# Shaping a nanobody against a STAS domain protein

The target, a STAS domain-containing protein from Actinomycetota: MNVIESAIGGVPLVVVEGDLDYSSKQEARDAVGEIFQGPFPPTSLLFDLTDCTFLDSGGLGVLLYALAQLPDHGWLGIIGASAGTNRVLTYTGFLDHERVRFFSSRSDAAATLAREKKLLQTRDRERMK

The starting binder, a 126-residue nanobody (VHH): QVQLQESGGGLVQAGGSLTLSCAVSGLTGSPNTTGWFRQAPGKEREFVAAIRSSDGRTYYTDSVKGRFTISRDNAKNTVFLQMNSLKPEDTAVYYCAAKQSILDTSTNRLYDIIYWGQGTQVTVSS

The site on the target includes a proline-rich loop from Gly38 to Thr43, with Phe40 in its middle, and a second loop around His73. Trp75 and Arg101 lie on strands, while Glu116, Leu119, Leu120 and Arg123 lie on a helix. The nanobody meets them with its three variable loops, CDR1 to CDR3, and part of its framework. Residues are numbered sequentially along each chain, not by an antibody scheme.

Every structure and every effect on binding here is a prediction model's presumably sensible estimate, and none has been measured. Each mutant is made from the running best, initially the starting binder, and compared with it.

## The Phe40 loop and the Trp75 surface

What happens when the binder's Ala50, in CDR2, is changed to Ile?

Result: Predicted affinity decreases, so Ala50 stays. Alanine lies against target Phe40, as do the binder's framework residues Phe37 and Phe47. Isoleucine keeps that contact and also reaches target Pro39, but more contact is not always a better fit. Its branched side chain probably crowds the space that the target's ring occupies.

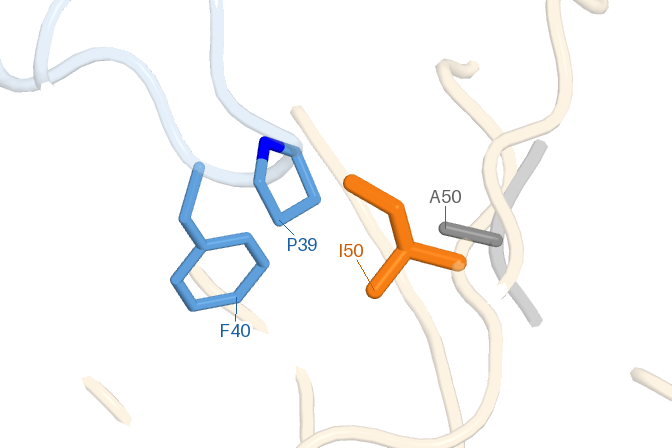
Ala50 to Ile beside target Pro39 and Phe40, with the old side chain gray, the new one orange and target residues blue. Dashes in these pictures mark polar contacts in a single prediction; some don't hold up in repeat predictions, and the text doesn't count them.

How does the binder respond to changing Arg109 to Gln in CDR3?

Result: The change is computed to be strongly unfavorable and is dropped. Arginine rests on target Trp75 and Arg101, despite sharing the latter's positive charge. Glutamine removes that possible repulsion and still touches both residues, so the contacts alone do not explain the loss. Perhaps the shorter side chain covers the tryptophan less well.

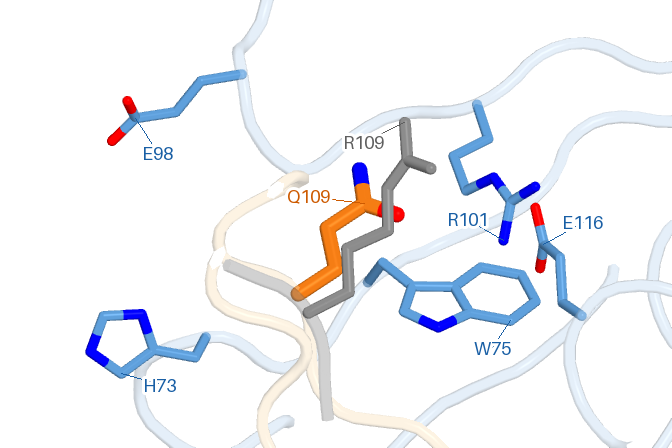
Arg109 to Gln, with target His73, Trp75, Glu98, Arg101 and Glu116.

What about Arg109 to Tyr, together with Ile113 to Val further along CDR3?

Result: Predicted affinity is essentially unchanged, and the starting binder remains the running best. Tyrosine keeps the packing on target Trp75 and Arg101 and adds a hydrogen bond to the backbone of target Glu98. Valine gives up isoleucine's contact with target Lys117. A long side chain with a flat end may be what position 109 needs, although the two changes could be masking each other.

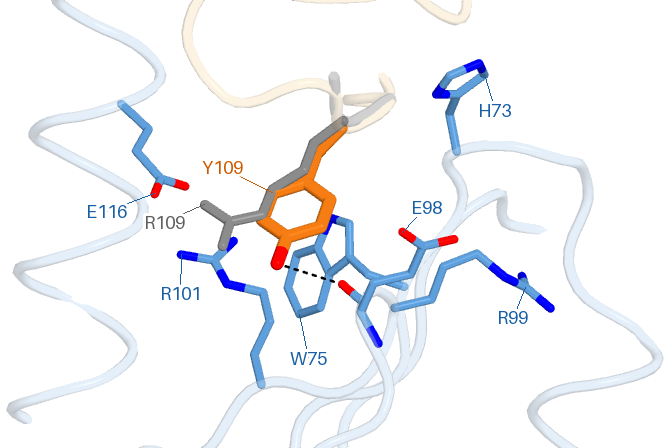
Arg109 to Tyr, with target residues including Trp75, Glu98, Arg101 and Glu116.

## The contact with Thr43

What follows from changing Asp112 to His in CDR3?

Result: Predicted affinity decreases sharply, and Asp112 is kept. Aspartate sits against target Thr43, hydrogen bonding to both its side chain and its backbone, while its own backbone bonds to target Lys117. With histidine, the model cannot place the binder reliably, so there are no new contacts to interpret. A bulkier, mostly neutral ring is plausibly a poor substitute for a compact carboxylate that accepts hydrogen bonds.

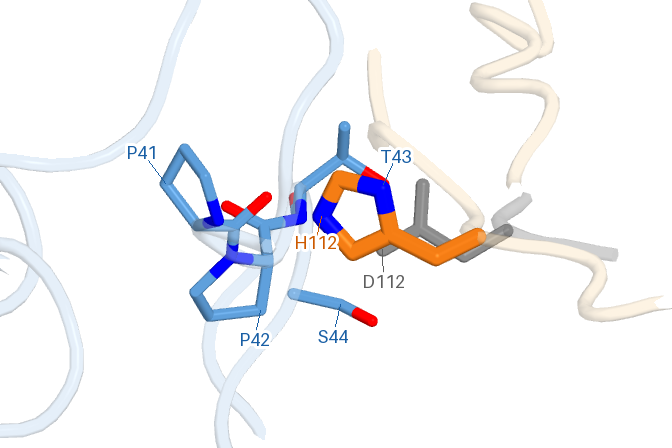
Asp112 to His, laid onto the earlier design's pose, with target Pro41, Pro42, Thr43 and Ser44.

And if Asp112 is changed to Ala, along with Asn108 to Thr in the same loop?

Result: This pair is computed to be highly unfavorable and is discarded. Alanine only grazes target Thr43 and loses aspartate's hydrogen bonds. Thr108 keeps the backbone bond to target His73 but lacks the one made by asparagine's side chain, and binder Ile113 no longer meets target Lys117. The loss cannot be divided between the changes, though it agrees with the previous mutant in suggesting that Asp112 matters.

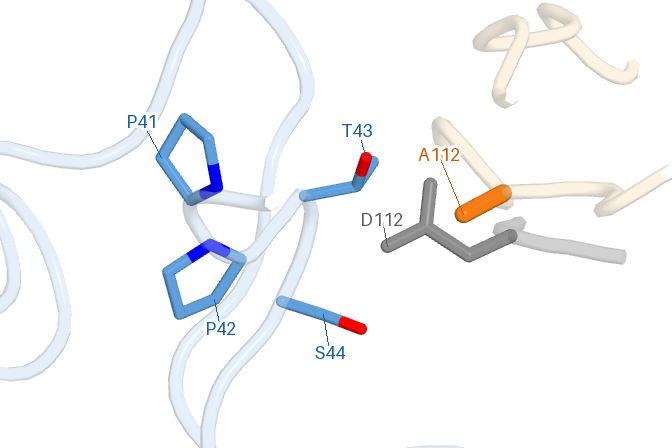
Asp112 to Ala, with target Pro41, Pro42, Thr43 and Ser44.

## CDR3 between the helix and the loops

What comes of changing Lys99 to Gln and Asp104 to Leu, both in CDR3?

Result: Predicted affinity increases, and this mutant becomes the running best. Glutamine does what lysine did, touching target Phe40 and hydrogen bonding to the backbone of target Pro41. At 104, aspartate touched target Leu120 and formed a salt bridge with target Arg123. Leucine gives up that bridge and nestles against Leu119, Leu120 and Arg123 of the helix. Binder Ile113, meanwhile, leaves target Lys117.

Covering a greasy patch can be worth more than an exposed salt bridge, which competes with water. That is a plausible explanation here, but this mutant alone cannot separate the two changes.

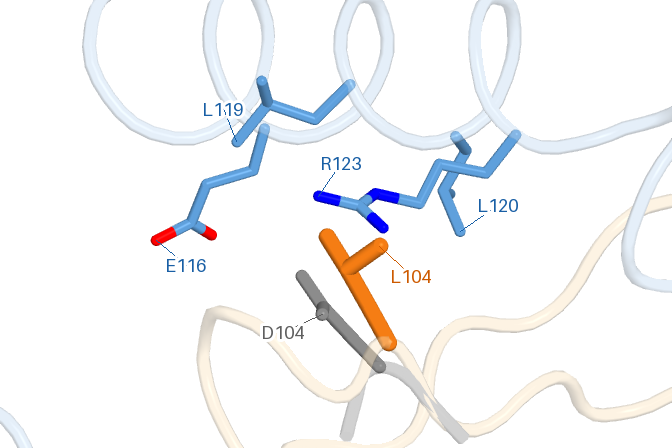
Asp104 to Leu, with target Glu116, Leu119, Leu120 and Arg123.

What is the effect of Ile102 to Val, nearby in CDR3?

Result: The change is computed to be about neutral, and Ile102 is retained. Both side chains lie against target Leu120. Valine is one carbon smaller but still branched and hydrophobic, which appears to be enough here.

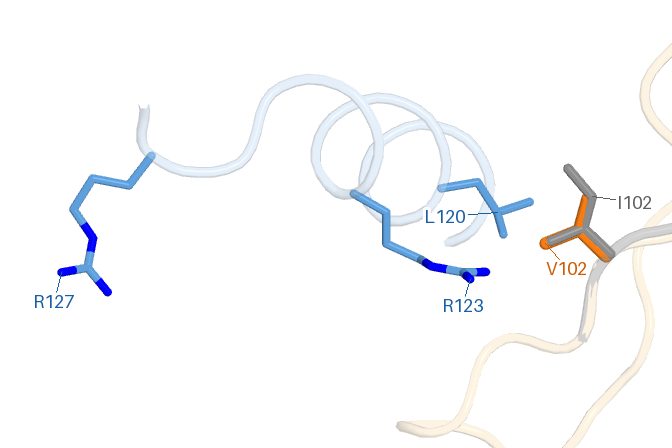
Ile102 to Val, with target Leu120, Arg123 and Arg127.

How does Gln99 to Phe, at the start of CDR3, play out?

Result: There is a large decrease in predicted affinity, so Gln99 stays. Glutamine touched target Phe40 and bonded to the Pro41 backbone, whereas phenylalanine finds no lasting contact and the whole binder shifts. Binder Ala50 loses target Phe40, and the backbone bonds from binder Asn108 to target His73 and from binder Leu110 to target Trp75 disappear. The rigid ring is probably too bulky for this spot.

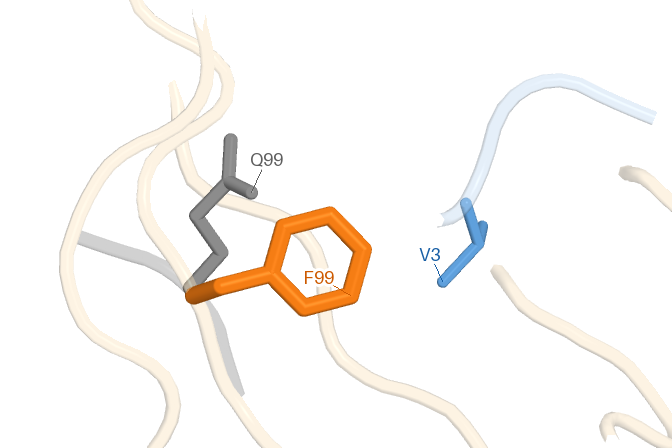
Gln99 to Phe, with the old binder laid onto the new pose and target Val3 drawn.

What does Ile113 to Tyr do, near the other end of CDR3?

Result: Computed to be very unfavorable, this change is set aside. In the running best, isoleucine leans on target Leu120. Tyrosine yields no dependable model of the complex, so the cause is uncertain. Since valine was tolerated in an earlier paired change, excess bulk seems a likelier problem than the loss of isoleucine's contact.

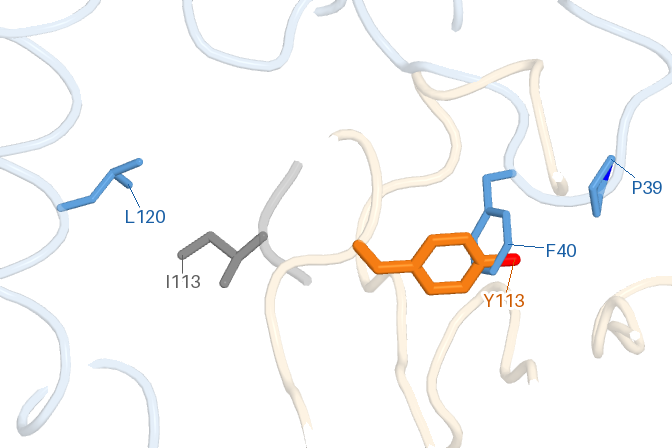
Ile113 to Tyr, laid onto the earlier design's pose, with target Pro39, Phe40 and Leu120.

What happens if Leu103, in the middle of CDR3, is changed to Ala?

Result: Predicted affinity decreases, and the running best keeps Leu103. Leucine lies against target His73, which alanine is too short to hold. Also lost are binder Asn108's backbone bond to His73 and a salt bridge that binder Arg109 makes with target Glu116 in the running best. Leucine may therefore brace the loop as well as touch the target.

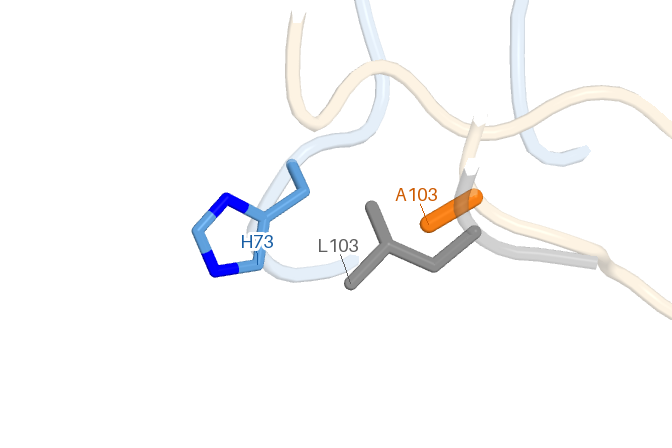
Leu103 to Ala, with target His73.

How does the binder fare with Arg109 to Ile?

Result: The change is computed to be strongly unfavorable, so Arg109 remains. Isoleucine only brushes target His73 and Trp75, losing arginine's packing on Trp75 and Arg101 and its salt bridge to target Glu116. Binder Tyr111 also loses its hydrogen bond to Glu116. Taken with the glutamine and tyrosine mutants, this suggests that reach and a broad, flat end matter more here than hydrophobicity alone.

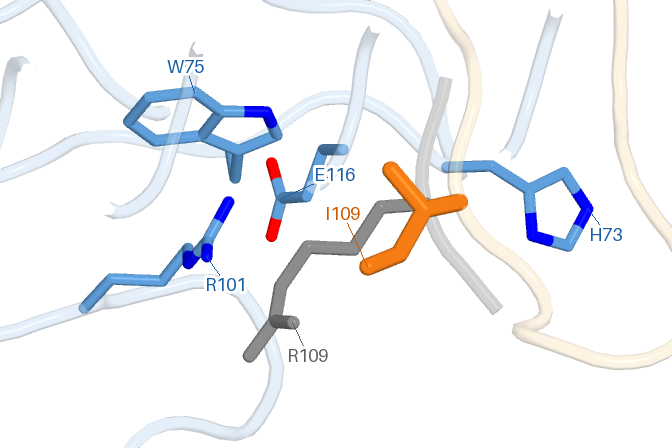
Arg109 to Ile, with target His73, Trp75, Arg101 and Glu116.

## Around Gln37, Phe40 and Pro41

What is the outcome of Arg57 to Lys in CDR2?

Result: Predicted affinity holds about level, and the change is not carried forward. Arginine hydrogen bonds to target Gln37, while lysine keeps the charge but makes no persistent contact. That bond apparently contributes little, as is common where water can supply the same interaction.

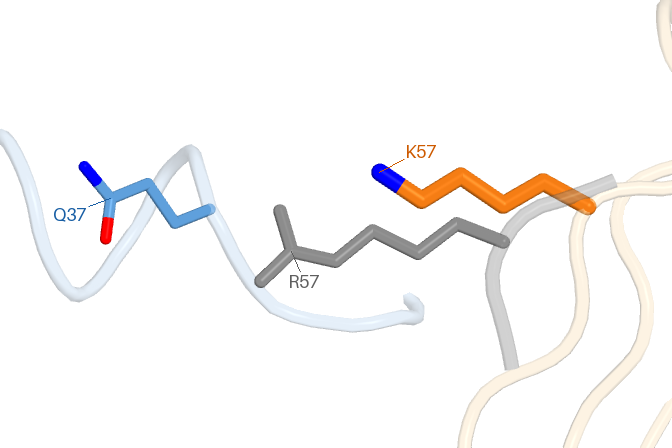
Arg57 to Lys, with target Gln37.

What about Ile114 to Phe, toward the end of CDR3?

Result: The change is computed to be favorable and joins the running best. Isoleucine had no consistent contact with the target, but phenylalanine reaches target Phe40. The added ring probably helps enclose that hydrophobic side chain. Notice that it goes where there was a gap to bridge, whereas positions 50 and 99 already touched Phe40 before they were enlarged.

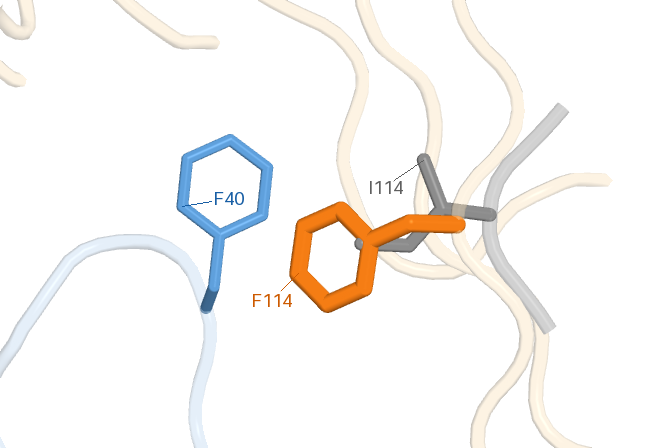
Ile114 to Phe, with target Phe40.

What does changing Gln99 to Lys, the starting residue, reveal?

Result: Predicted affinity barely moves, and Gln99 stays. Either side chain touches target Phe40 and hydrogen bonds to the backbone of target Pro41. Their equivalence points to Asp104 to Leu as the source of the earlier paired gain, although this comparison is made with Phe114 present.

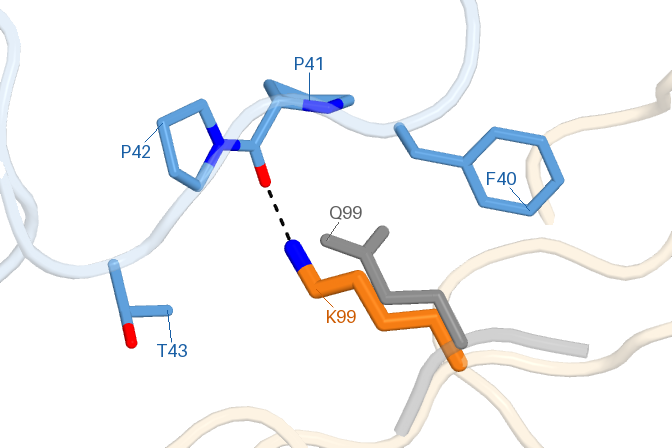
Gln99 to Lys, with target Phe40, Pro41, Pro42 and Thr43.

What follows from Thr33 to Ser in CDR1?

Result: Predicted affinity increases, making this mutant the running best. Like threonine, serine touches target Phe40 and hydrogen bonds to the backbone of target Pro39. The differences appear in CDR2, where binder Arg52 now rests on target Pro39 and Pro41 and binder Tyr59 gains a hydrogen bond to the backbone of target Gln37. Removing a methyl group while keeping the hydroxyl may let the two surfaces settle closer.

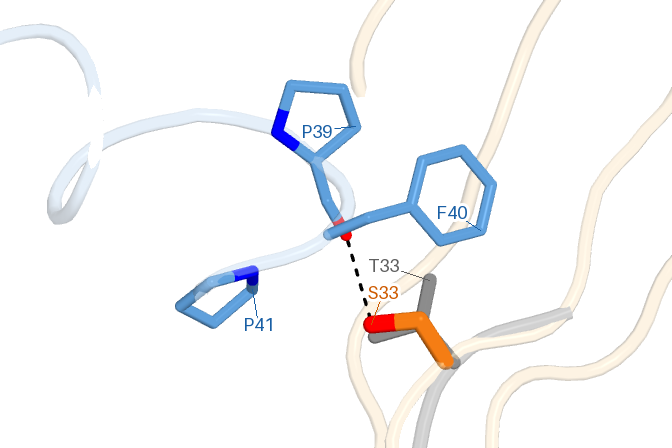
Thr33 to Ser, with target Pro39, Phe40 and Pro41.

What happens when Gln99 is changed to Leu?

Result: The change is computed to make little difference and is not adopted. Leucine keeps the contact with target Phe40 but cannot hydrogen bond to the Pro41 backbone, so that bond seems dispensable. Since lysine, glutamine and leucine all suit position 99 and phenylalanine does not, shape probably counts for more than polarity.

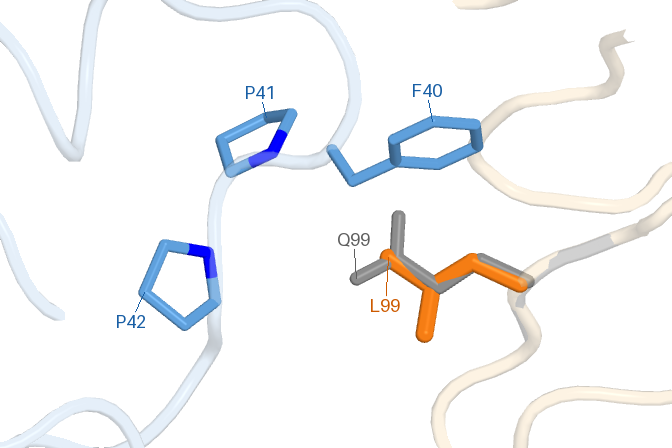
Gln99 to Leu, with target Phe40, Pro41 and Pro42.

## The assembled interface

The best design overall carries Thr33 to Ser, Lys99 to Gln, Asp104 to Leu and Ile114 to Phe. Its predicted affinity is far higher than that of the starting binder, and its interface is modelled with confidence.

Its sequence: QVQLQESGGGLVQAGGSLTLSCAVSGLTGSPNSTGWFRQAPGKEREFVAAIRSSDGRTYYTDSVKGRFTISRDNAKNTVFLQMNSLKPEDTAVYYCAAQQSILLTSTNRLYDIFYWGQGTQVTVSS

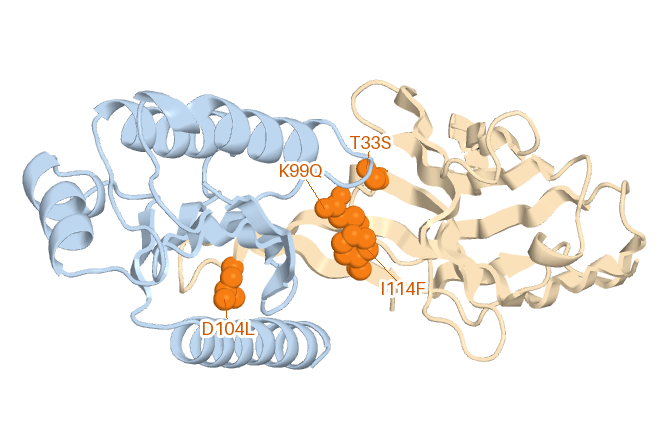
The whole final complex, with the target pale blue, the binder pale orange and the side chains that differ from the start as orange spheres.

## What this target wants

The predictions favor a snug enclosure for target Phe40, built from binder Phe37, Phe47 and Phe114, with a small Ala50 and a small, hydrogen-bonding Ser33. Position 99 accepts a non-aromatic side chain of medium or greater length, polar or not. Binder Arg52 and Tyr59 cover the adjoining stretch of the target's loop.

Along the target's helix, they favor hydrophobic side chains on Leu119 and Leu120: leucine at binder position 104, and isoleucine or valine at 102. Binder Tyr111 also covers Leu120 and bonds to target Glu116.

Elsewhere in CDR3, the predictions favor Asp112 against target Thr43 and Leu103 against target His73, where binder Asn108 and Leu110 also make backbone bonds. Position 109 suits arginine, or possibly tyrosine, lying over target Trp75.

They argue against isoleucine at binder position 50, phenylalanine at 99 and tyrosine at 113, where bulk is the likely problem. They also argue against shortening Leu103 or Arg109, and against replacing Asp112.